# Fitting a Minibinder to the Sec3 N-Terminal Domain

How do you hold a surface that is both positively charged and greasy? On our target, an exocyst complex component Sec3 PIP2-binding N-terminal domain-containing protein, strands bearing lysines and arginines lie beside a loop of hydrophobic side chains. We approach it with a ranked series of variants of an 88-residue helical minibinder. None was made or tested; structures and binding effects alike are predictions.

Here is the target: MSAKSAINKAVFTPHDEKMLAAVQVKRRTKKKIPFLATGGQGDYMTFICLSVTNKKPSHVSITKVKQFPGSSSFAKRSMWTIDQLRQVNGCDPNKDCPEFDLAFDNAFDQWVAGSAGEKCTFIQILHHTCQRYSSQSKPEFVNCQSKLLGGKRHSDKTHHLSCSY

And here is the starting binder: GLSAEEREVDRVRREILDDVADLNYQNQGEEFAAEVRRVLRRNPGVSRDFREIVEYYLRRGEYDDLLDFLDEVEGKPIDPAAVAYLRQ

Predicted structure:
């Protein structure tokens, strides 16, 4: 079973949700945790997951999921509603790169996906989901190649498939 | 953990993580904080340093950072100099 299928079955299906996307990530820089004598992050895998409730009214969530060494289970950690997402930073507007940042009201994470392609797939789904499900307070997408957002630039008024706001 | 105090920290942090893992919270920091504080209340013997760090994060609404701390504290010594700043 793929990691994505296993996460959906273990974490989202039991709560009557469907996972729309997931991406395995590492922190861009080694995070120093205040109050610990030794800095550094543990030896666990991290996945950023996007999900929607099966029942109406539809609620979309972003969930940080961890998998610890020696465990086949998944640990749900932070969860945000999509309306708490303030900014998605693609990190380089001009080239493929696996880095991206997520900013929420009271959290900020700098991530590196396994590949630029995995980042691109996740951000495309995230952007589409924000367009469909976010209320008036949509997140800002910055430093993103146009292909991450479906091709249409903000300033371009011609009829194209657009992902502006 | 090596010491009885460190083993108690490891047990209590896991209790916190378990109790909030299935909590259906969205934007409701008060509910998250209440559950964390409930665990601390039923474990009054846990390290003062650990308790002060958890409360520091709760007061600031920094719940994602709290969860990262709880995942990272296993088997690692708490920095007493950093905690001393919380006490001033």
């Amino acid at each position: 079973m793929s990691a994505k299928s296993a996460i959906n079955k273990a974490v989202f299906t039991p709560h009557d949700e469907k996972m729309l996307a997931a991406v395995q990530v590492k922190r861009r820089t080694k995070k120093k945790i205040p109050f610990l004598a030794t800095g550094g992050q543990g030896d666990y895998m991290t996945f950023i997951c996007l999900s929607v409730t099966n029942k109406k009214p539809s609620h979309v969530s972003i969930t940080k999921v961890k998998q610890f060494p020696g465990s086949s289970s998944f640990a749900k950690r932070s969860m945000w509603t999509i309306d708490q997402l303030r900014q998605v930073n693609g990190c380089d507007p001009n080239k493929d790169c696996p880095e991206f940042d997520l900013a929420f009201d009271n959290a900020f994470d700098q991530w590196v996906a396994g590949s630029a392609g995995e980042k691109c797939t996740f951000i495309q789904i995230l952007h589409h989901t924000c367009q469909r499900y976010s209320s008036q307070s949509k997140p800002e997408f910055v430093n993103c190649q146009s292909k991450l957002l479906g091709g249409k630039r903000h300033s371009d008024k011609t009829h194209h498939l657009s992902c502006s706001y | 953990g090596l010491s009885a105090e460190e083993r108690e920290v490891d047990r209590v942090r896991r209790e916190i993580l378990d109790d909030v893992a299935d909590l259906n919270y969205q934007n409701q920091g008060e509910e998250f904080a209440a559950e964390v504080r409930r665990v601390l209340r039923r474990n009054p013997g846990v390290s003062r340093d650990f308790r002060e760090i958890v409360e520091y994060y709760l007061r600031r609404g920094e719940y994602d950072d709290l969860l990262d701390f709880l995942d990272e504290v296993e088997g690692k010594p708490i920095d007493p100099a950093a905690v001393a700043y919380l006490r001033q």

The binder's fourth helix presents D64, D65, D68 and D71 to the target's basic residues, while its third and fifth helices gather around target F35. We compare each design with the working design, the best so far, beginning with this one.

## 1. D65H and D71S

The model suggests that D65H with D71S leaves affinity far lower than before. In the fourth helix, D65 forms a salt bridge with target K31, and D71 with target K66 and R77. Losing those negative charges is a plausible cause, but the variant cannot be placed reliably, so its contacts are unknown.

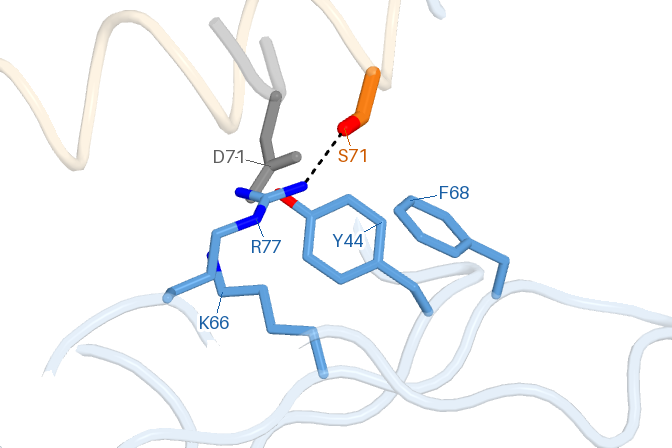
D71S, with the old side chain gray, the new one orange, and target Y44, K66, F68 and R77 blue. The close-ups each come from a single predicted structure, whose polar contacts are dashed; some don't hold up in repeat predictions, and the text doesn't count them.

## 2. K76F and L86T

With K76F and L86T, the predicted complex stays about as strong as before. In a binder loop, phenylalanine gives up the lysine's hydrogen bond to the target's G40 backbone and lies against target L36, T38, G40 and Q41. In the fifth helix, threonine still reaches target F35. The trade may simply be even, and we keep neither substitution.

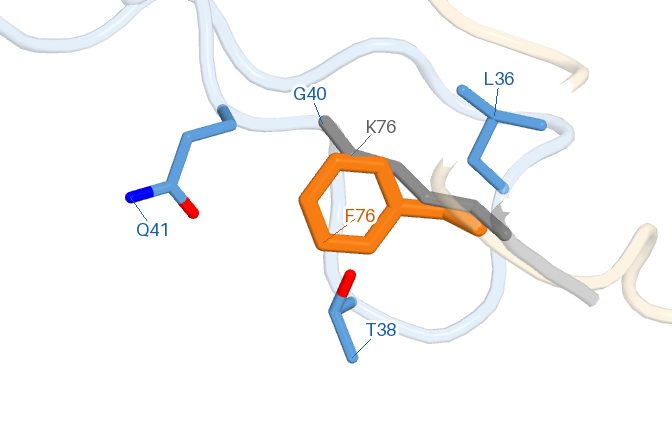
Binder K76F beside target L36, T38, G40 and Q41.

## 3. D71W and V73M

The way I read the prediction, D71W with V73M is a loss for binding. Tryptophan rests against target Y44, F68 and A75, but cannot keep the aspartate's salt bridges. Nearby on the fourth helix, methionine loses valine's contact with target L36 and only grazes A37. The binder shifts, and the new aromatic packing apparently fails to cover the losses.

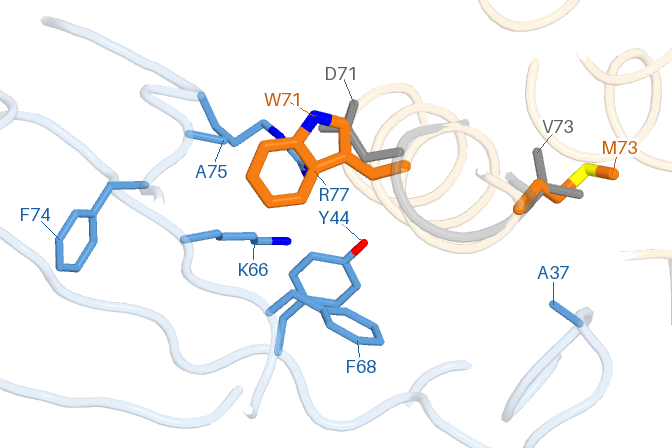
D71W and V73M near target A37, Y44, F68 and R77, with the old binder overlaid on the new pose.

## 4. Y25E and D64L

Take Y25E with D64L. The computed verdict: a loss. D64 pairs with target K64, hydrogen-bonds to S78 and fits against W80 and A107; leucine retains only A107. In a binder loop, E25 gains a hydrogen bond to target S78, which tyrosine only brushed, and the binder moves. Although D64 sits near the target's negative D109, I suspect its polar partners outweigh that repulsion.

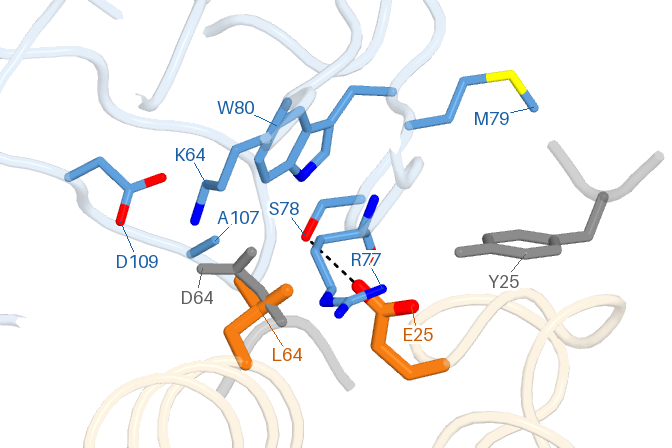
D64L and Y25E with target K64, S78, W80, A107 and D109.

## 5. L17K and F69Y

The L17K, F69Y variant is predicted to engage the target far less strongly than the working design. First-helix L17 leans on target R77, whereas lysine, perhaps repelled, finds no lasting partner. Fourth-helix F69 covers target I33 and L36, whereas tyrosine meets F35 in a displaced binder. Either the added charge or the added hydroxyl could be responsible.

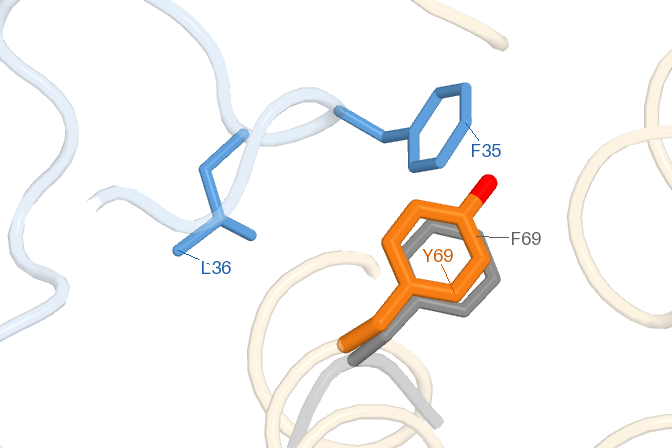
F69Y near target F35 and L36, with the old binder overlaid on the new pose.

## 6. D71W and E72S

Modeling suggests that, with D71W and E72S, the binder loses a great deal of affinity. E72 reaches from the fourth helix to hydrogen-bond with target Y44 and the G42 backbone; the short serine hardly reaches the target. In the altered pose, W71 retains target F68 but no salt bridges. Removing neighboring acids probably costs both attraction and alignment.

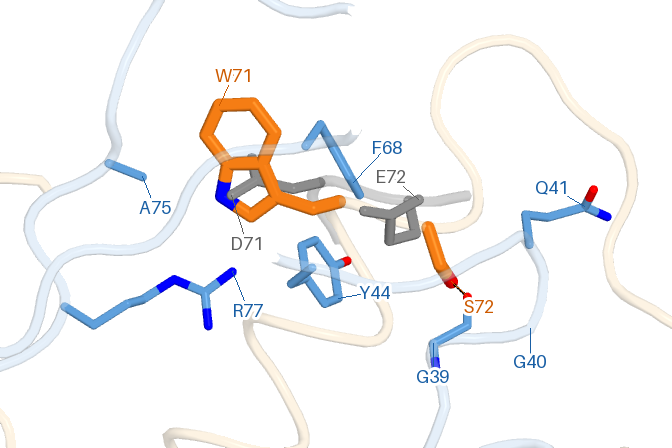
E72S and D71W near target Q41, Y44, F68 and R77, with the old binder overlaid on the new pose.

## 7. A21D and D64T

The model suggests that A21D with D64T leaves affinity lower than before. Threonine is polar, yet only skims target K64, S78, W80 and A107, so polarity alone seems a poor replacement for the carboxylate. On the first helix, A21 grazes target K76, but aspartate settles on no partner despite its complementary charge.

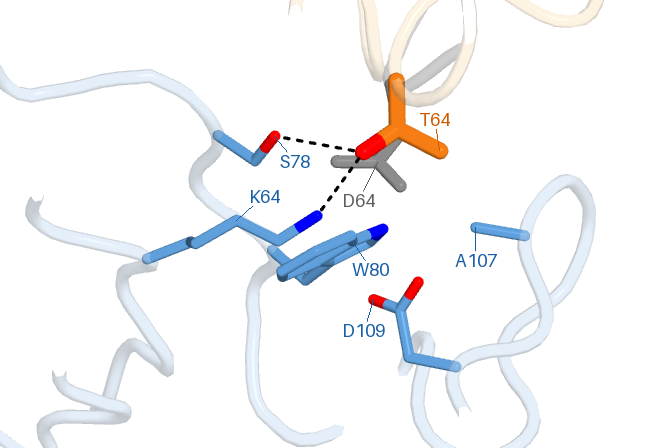
D64T among target K64, S78, W80, A107 and D109.

## 8. D64Y and D79M

Owing to D64Y and D79M, the predicted complex weakens sharply. Binder loop residue D79 normally lies against target F35 and A37, sharing a backbone hydrogen bond with F35. Tyrosine may be too bulky for D64's place beside target W80, and cannot form its salt bridge. With no trustworthy pose, that remains conjecture.

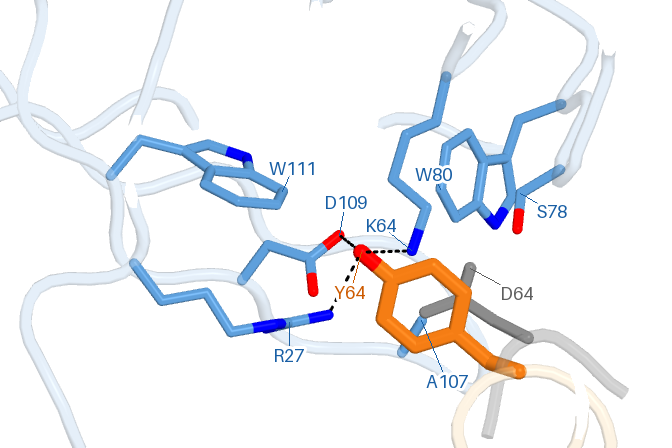
D64Y with target R27, K64, S78, W80 and W111.

## 9. L17Y and D64I

As I see it, L17Y with D64I is a large predicted loss. Isoleucine offers neither charge for target K64 nor a side-chain hydrogen bond for S78, while tyrosine replaces the leucine resting on target R77. No dependable arrangement emerges, so we cannot apportion the damage. Our working design is still the starting binder.

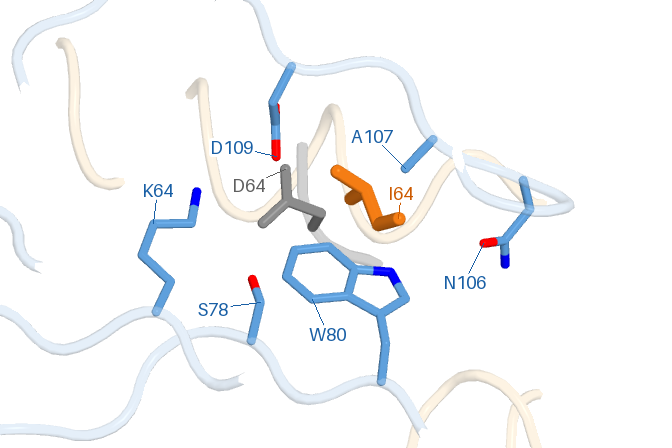
D64I with target K64, S78, W80, N106 and A107.

## 10. N27I and D71Q

Consider N27I with D71Q. The computed verdict: a loss. Binder loop residue N27 hydrogen-bonds to target Q84, which isoleucine merely brushes. Q71 keeps contact with target F68 but lacks the salt bridges to K66 and R77, and the binder repositions. This fits a need for charge at position 71, though the lost loop bond may also matter.

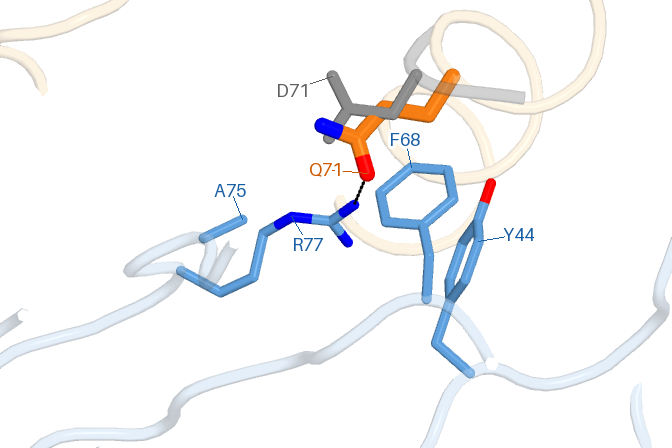
D71Q near target Y44, F68, A75 and R77, with the old binder overlaid on the new pose.

## 11. Q26D and E72L

The Q26D, E72L variant is expected to bind less strongly than the working design. Leucine finds hydrophobic company in target L36, Y44 and F68, but forfeits glutamate's hydrogen bonds. Binder loop position 26 exchanges contact with target T81 for a hydrogen bond to the M79 backbone. The binder shifts, and even new salt bridges from its D64 apparently do not compensate.

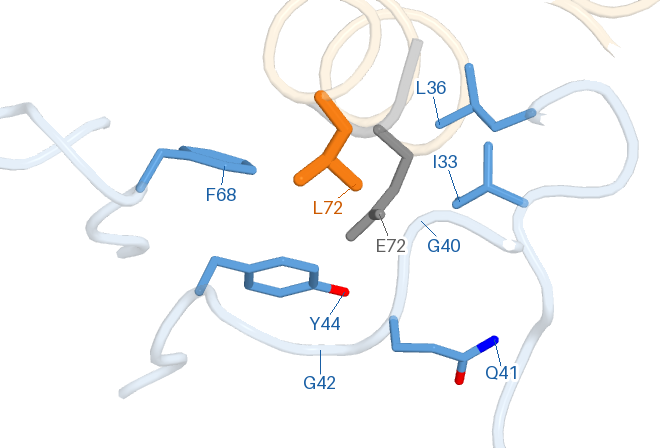
E72L among target I33, L36, G42, Y44 and F68.

## 12. A21M and N24T

Modeling suggests that, with A21M and N24T, the binder gains affinity. Before and after, first-helix position 21 only grazes target K76, and loop position 24 only grazes target M79. Binder Q26 even loses its contact with target T81. The contacts do not explain this gain, but both substitutions enter the working design.

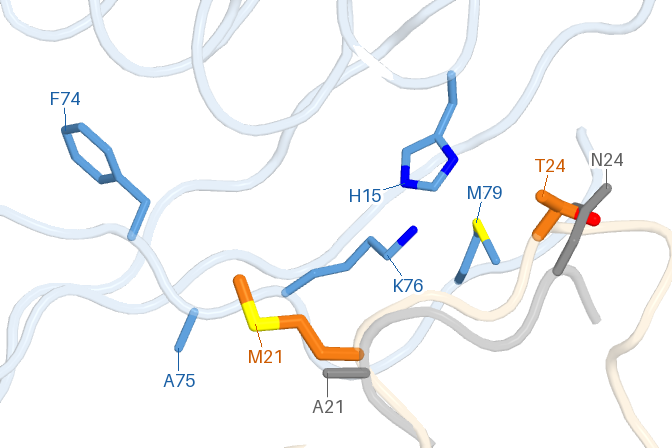
N24T and A21M near target H15, F74, A75, K76 and M79.

## 13. Q26P and I78L

The model suggests that Q26P with I78L leaves affinity higher than before. Where glutamine had no stable partner, proline nestles against target M79, W80 and T81. Binder V20 and M21 now meet target R77 and K76, respectively, and binder N27 hydrogen-bonds to the target's R77 backbone.

Proline restricts the backbone, so it may hold this loop in a shape that suits the strand. However, L78, in another binder loop, extends a glancing contact with target F35 to L36 and A37, and could contribute. We carry both forward.

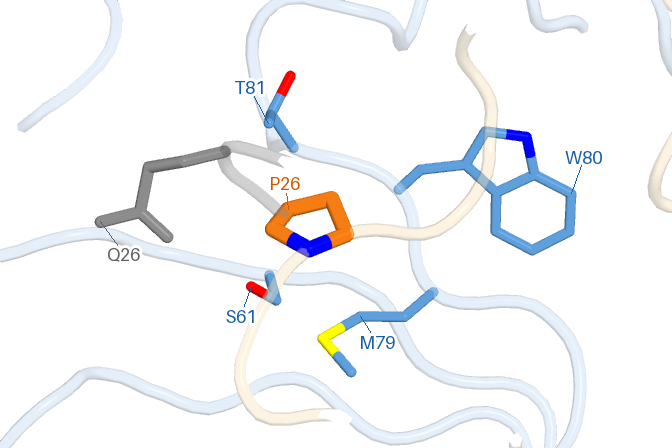
Q26P near target S61, M79, W80 and T81, with the old binder overlaid on the new pose.

## 14. D22E and D79Y

With D22E and D79Y, the modeled complex holds about as well as before. Either acid at first-helix position 22 scarcely reaches target H15. Y79 loses contact with target A37 but preserves the packing and backbone hydrogen bond with F35. That bond needs no particular side chain, which may explain the tolerance. The working design is unchanged.

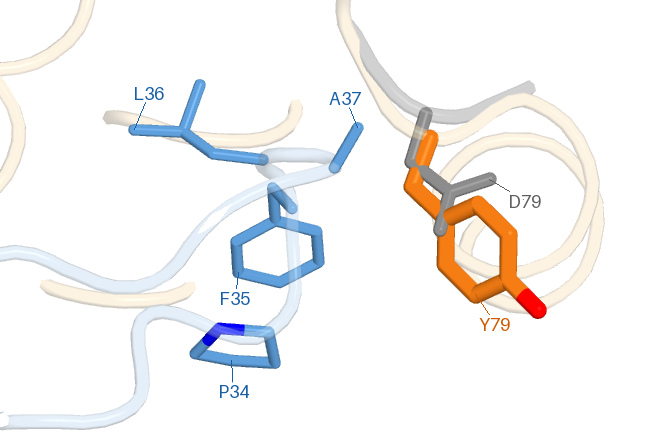
D79Y beside target P34, F35, L36 and A37.

## 15. M21A and L23I

The way I see it, M21A with L23I is a predicted loss. In the working design, M21 lies against target A75 and K76, and the backbone of binder loop residue L23 hydrogen-bonds to that same lysine. Alanine barely reaches it, and isoleucine makes no lasting contact. Binder P26 also leaves target W80 and T81, suggesting that this stretch works as a unit. We keep neither substitution.

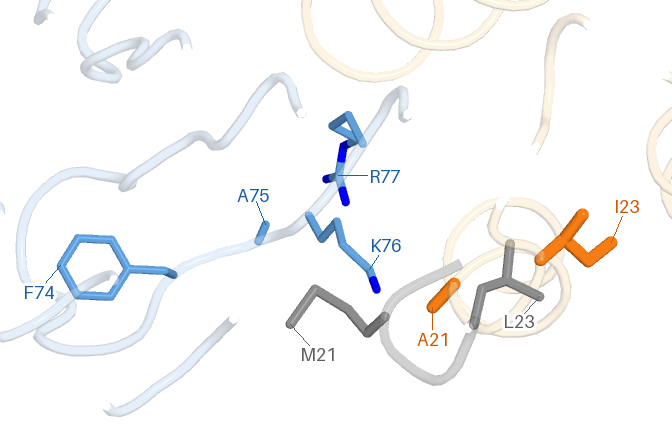
M21A and L23I with target F74, A75, K76 and R77.

## What this target wants

The best overall is design 13, carrying A21M, N24T, Q26P and I78L. Its predicted binding is far better than the starting binder's, and its interface is modeled with confidence.

Here is its sequence: GLSAEEREVDRVRREILDDVMDLTYPNQGEEFAAEVRRVLRRNPGVSRDFREIVEYYLRRGEYDDLLDFLDEVEGKPLDPAAVAYLRQ

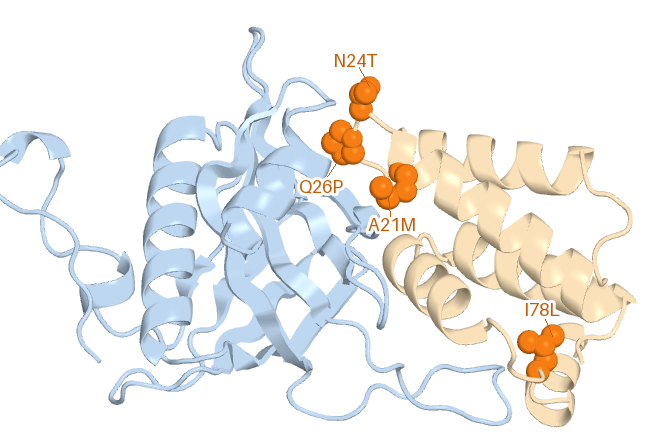
The whole complex, with the target pale blue, the binder pale orange, and the side chains from A21M, N24T, Q26P and I78L as orange spheres.

Because substitutions come in pairs, advice on single positions is inference. The predictions favor an acidic fourth helix: aspartate at 64 for target K64 and S78, aspartate at 71 for target K66 and R77, and glutamate at 72 for target Y44 and G42. Binder D65 and D68 supply further salt bridges.

They also favor hydrophobic cover for the target's loop, with binder F69 on target I33 and L36. Binder I53, Y56 and Y57 surround target F35, though they are never varied. Along the target's strand, the preferred combination is binder L17, M21, L23, T24 and P26, with N27 hydrogen-bonding to the target backbone.

Binder positions 76, 79 and 86 tolerate some change. What the predictions discourage is placing lysine opposite target R77, adding a hydroxyl to binder F69, and above all trading the acids at binder positions 64, 71 and 72 for neutral side chains, whether polar, aliphatic or aromatic.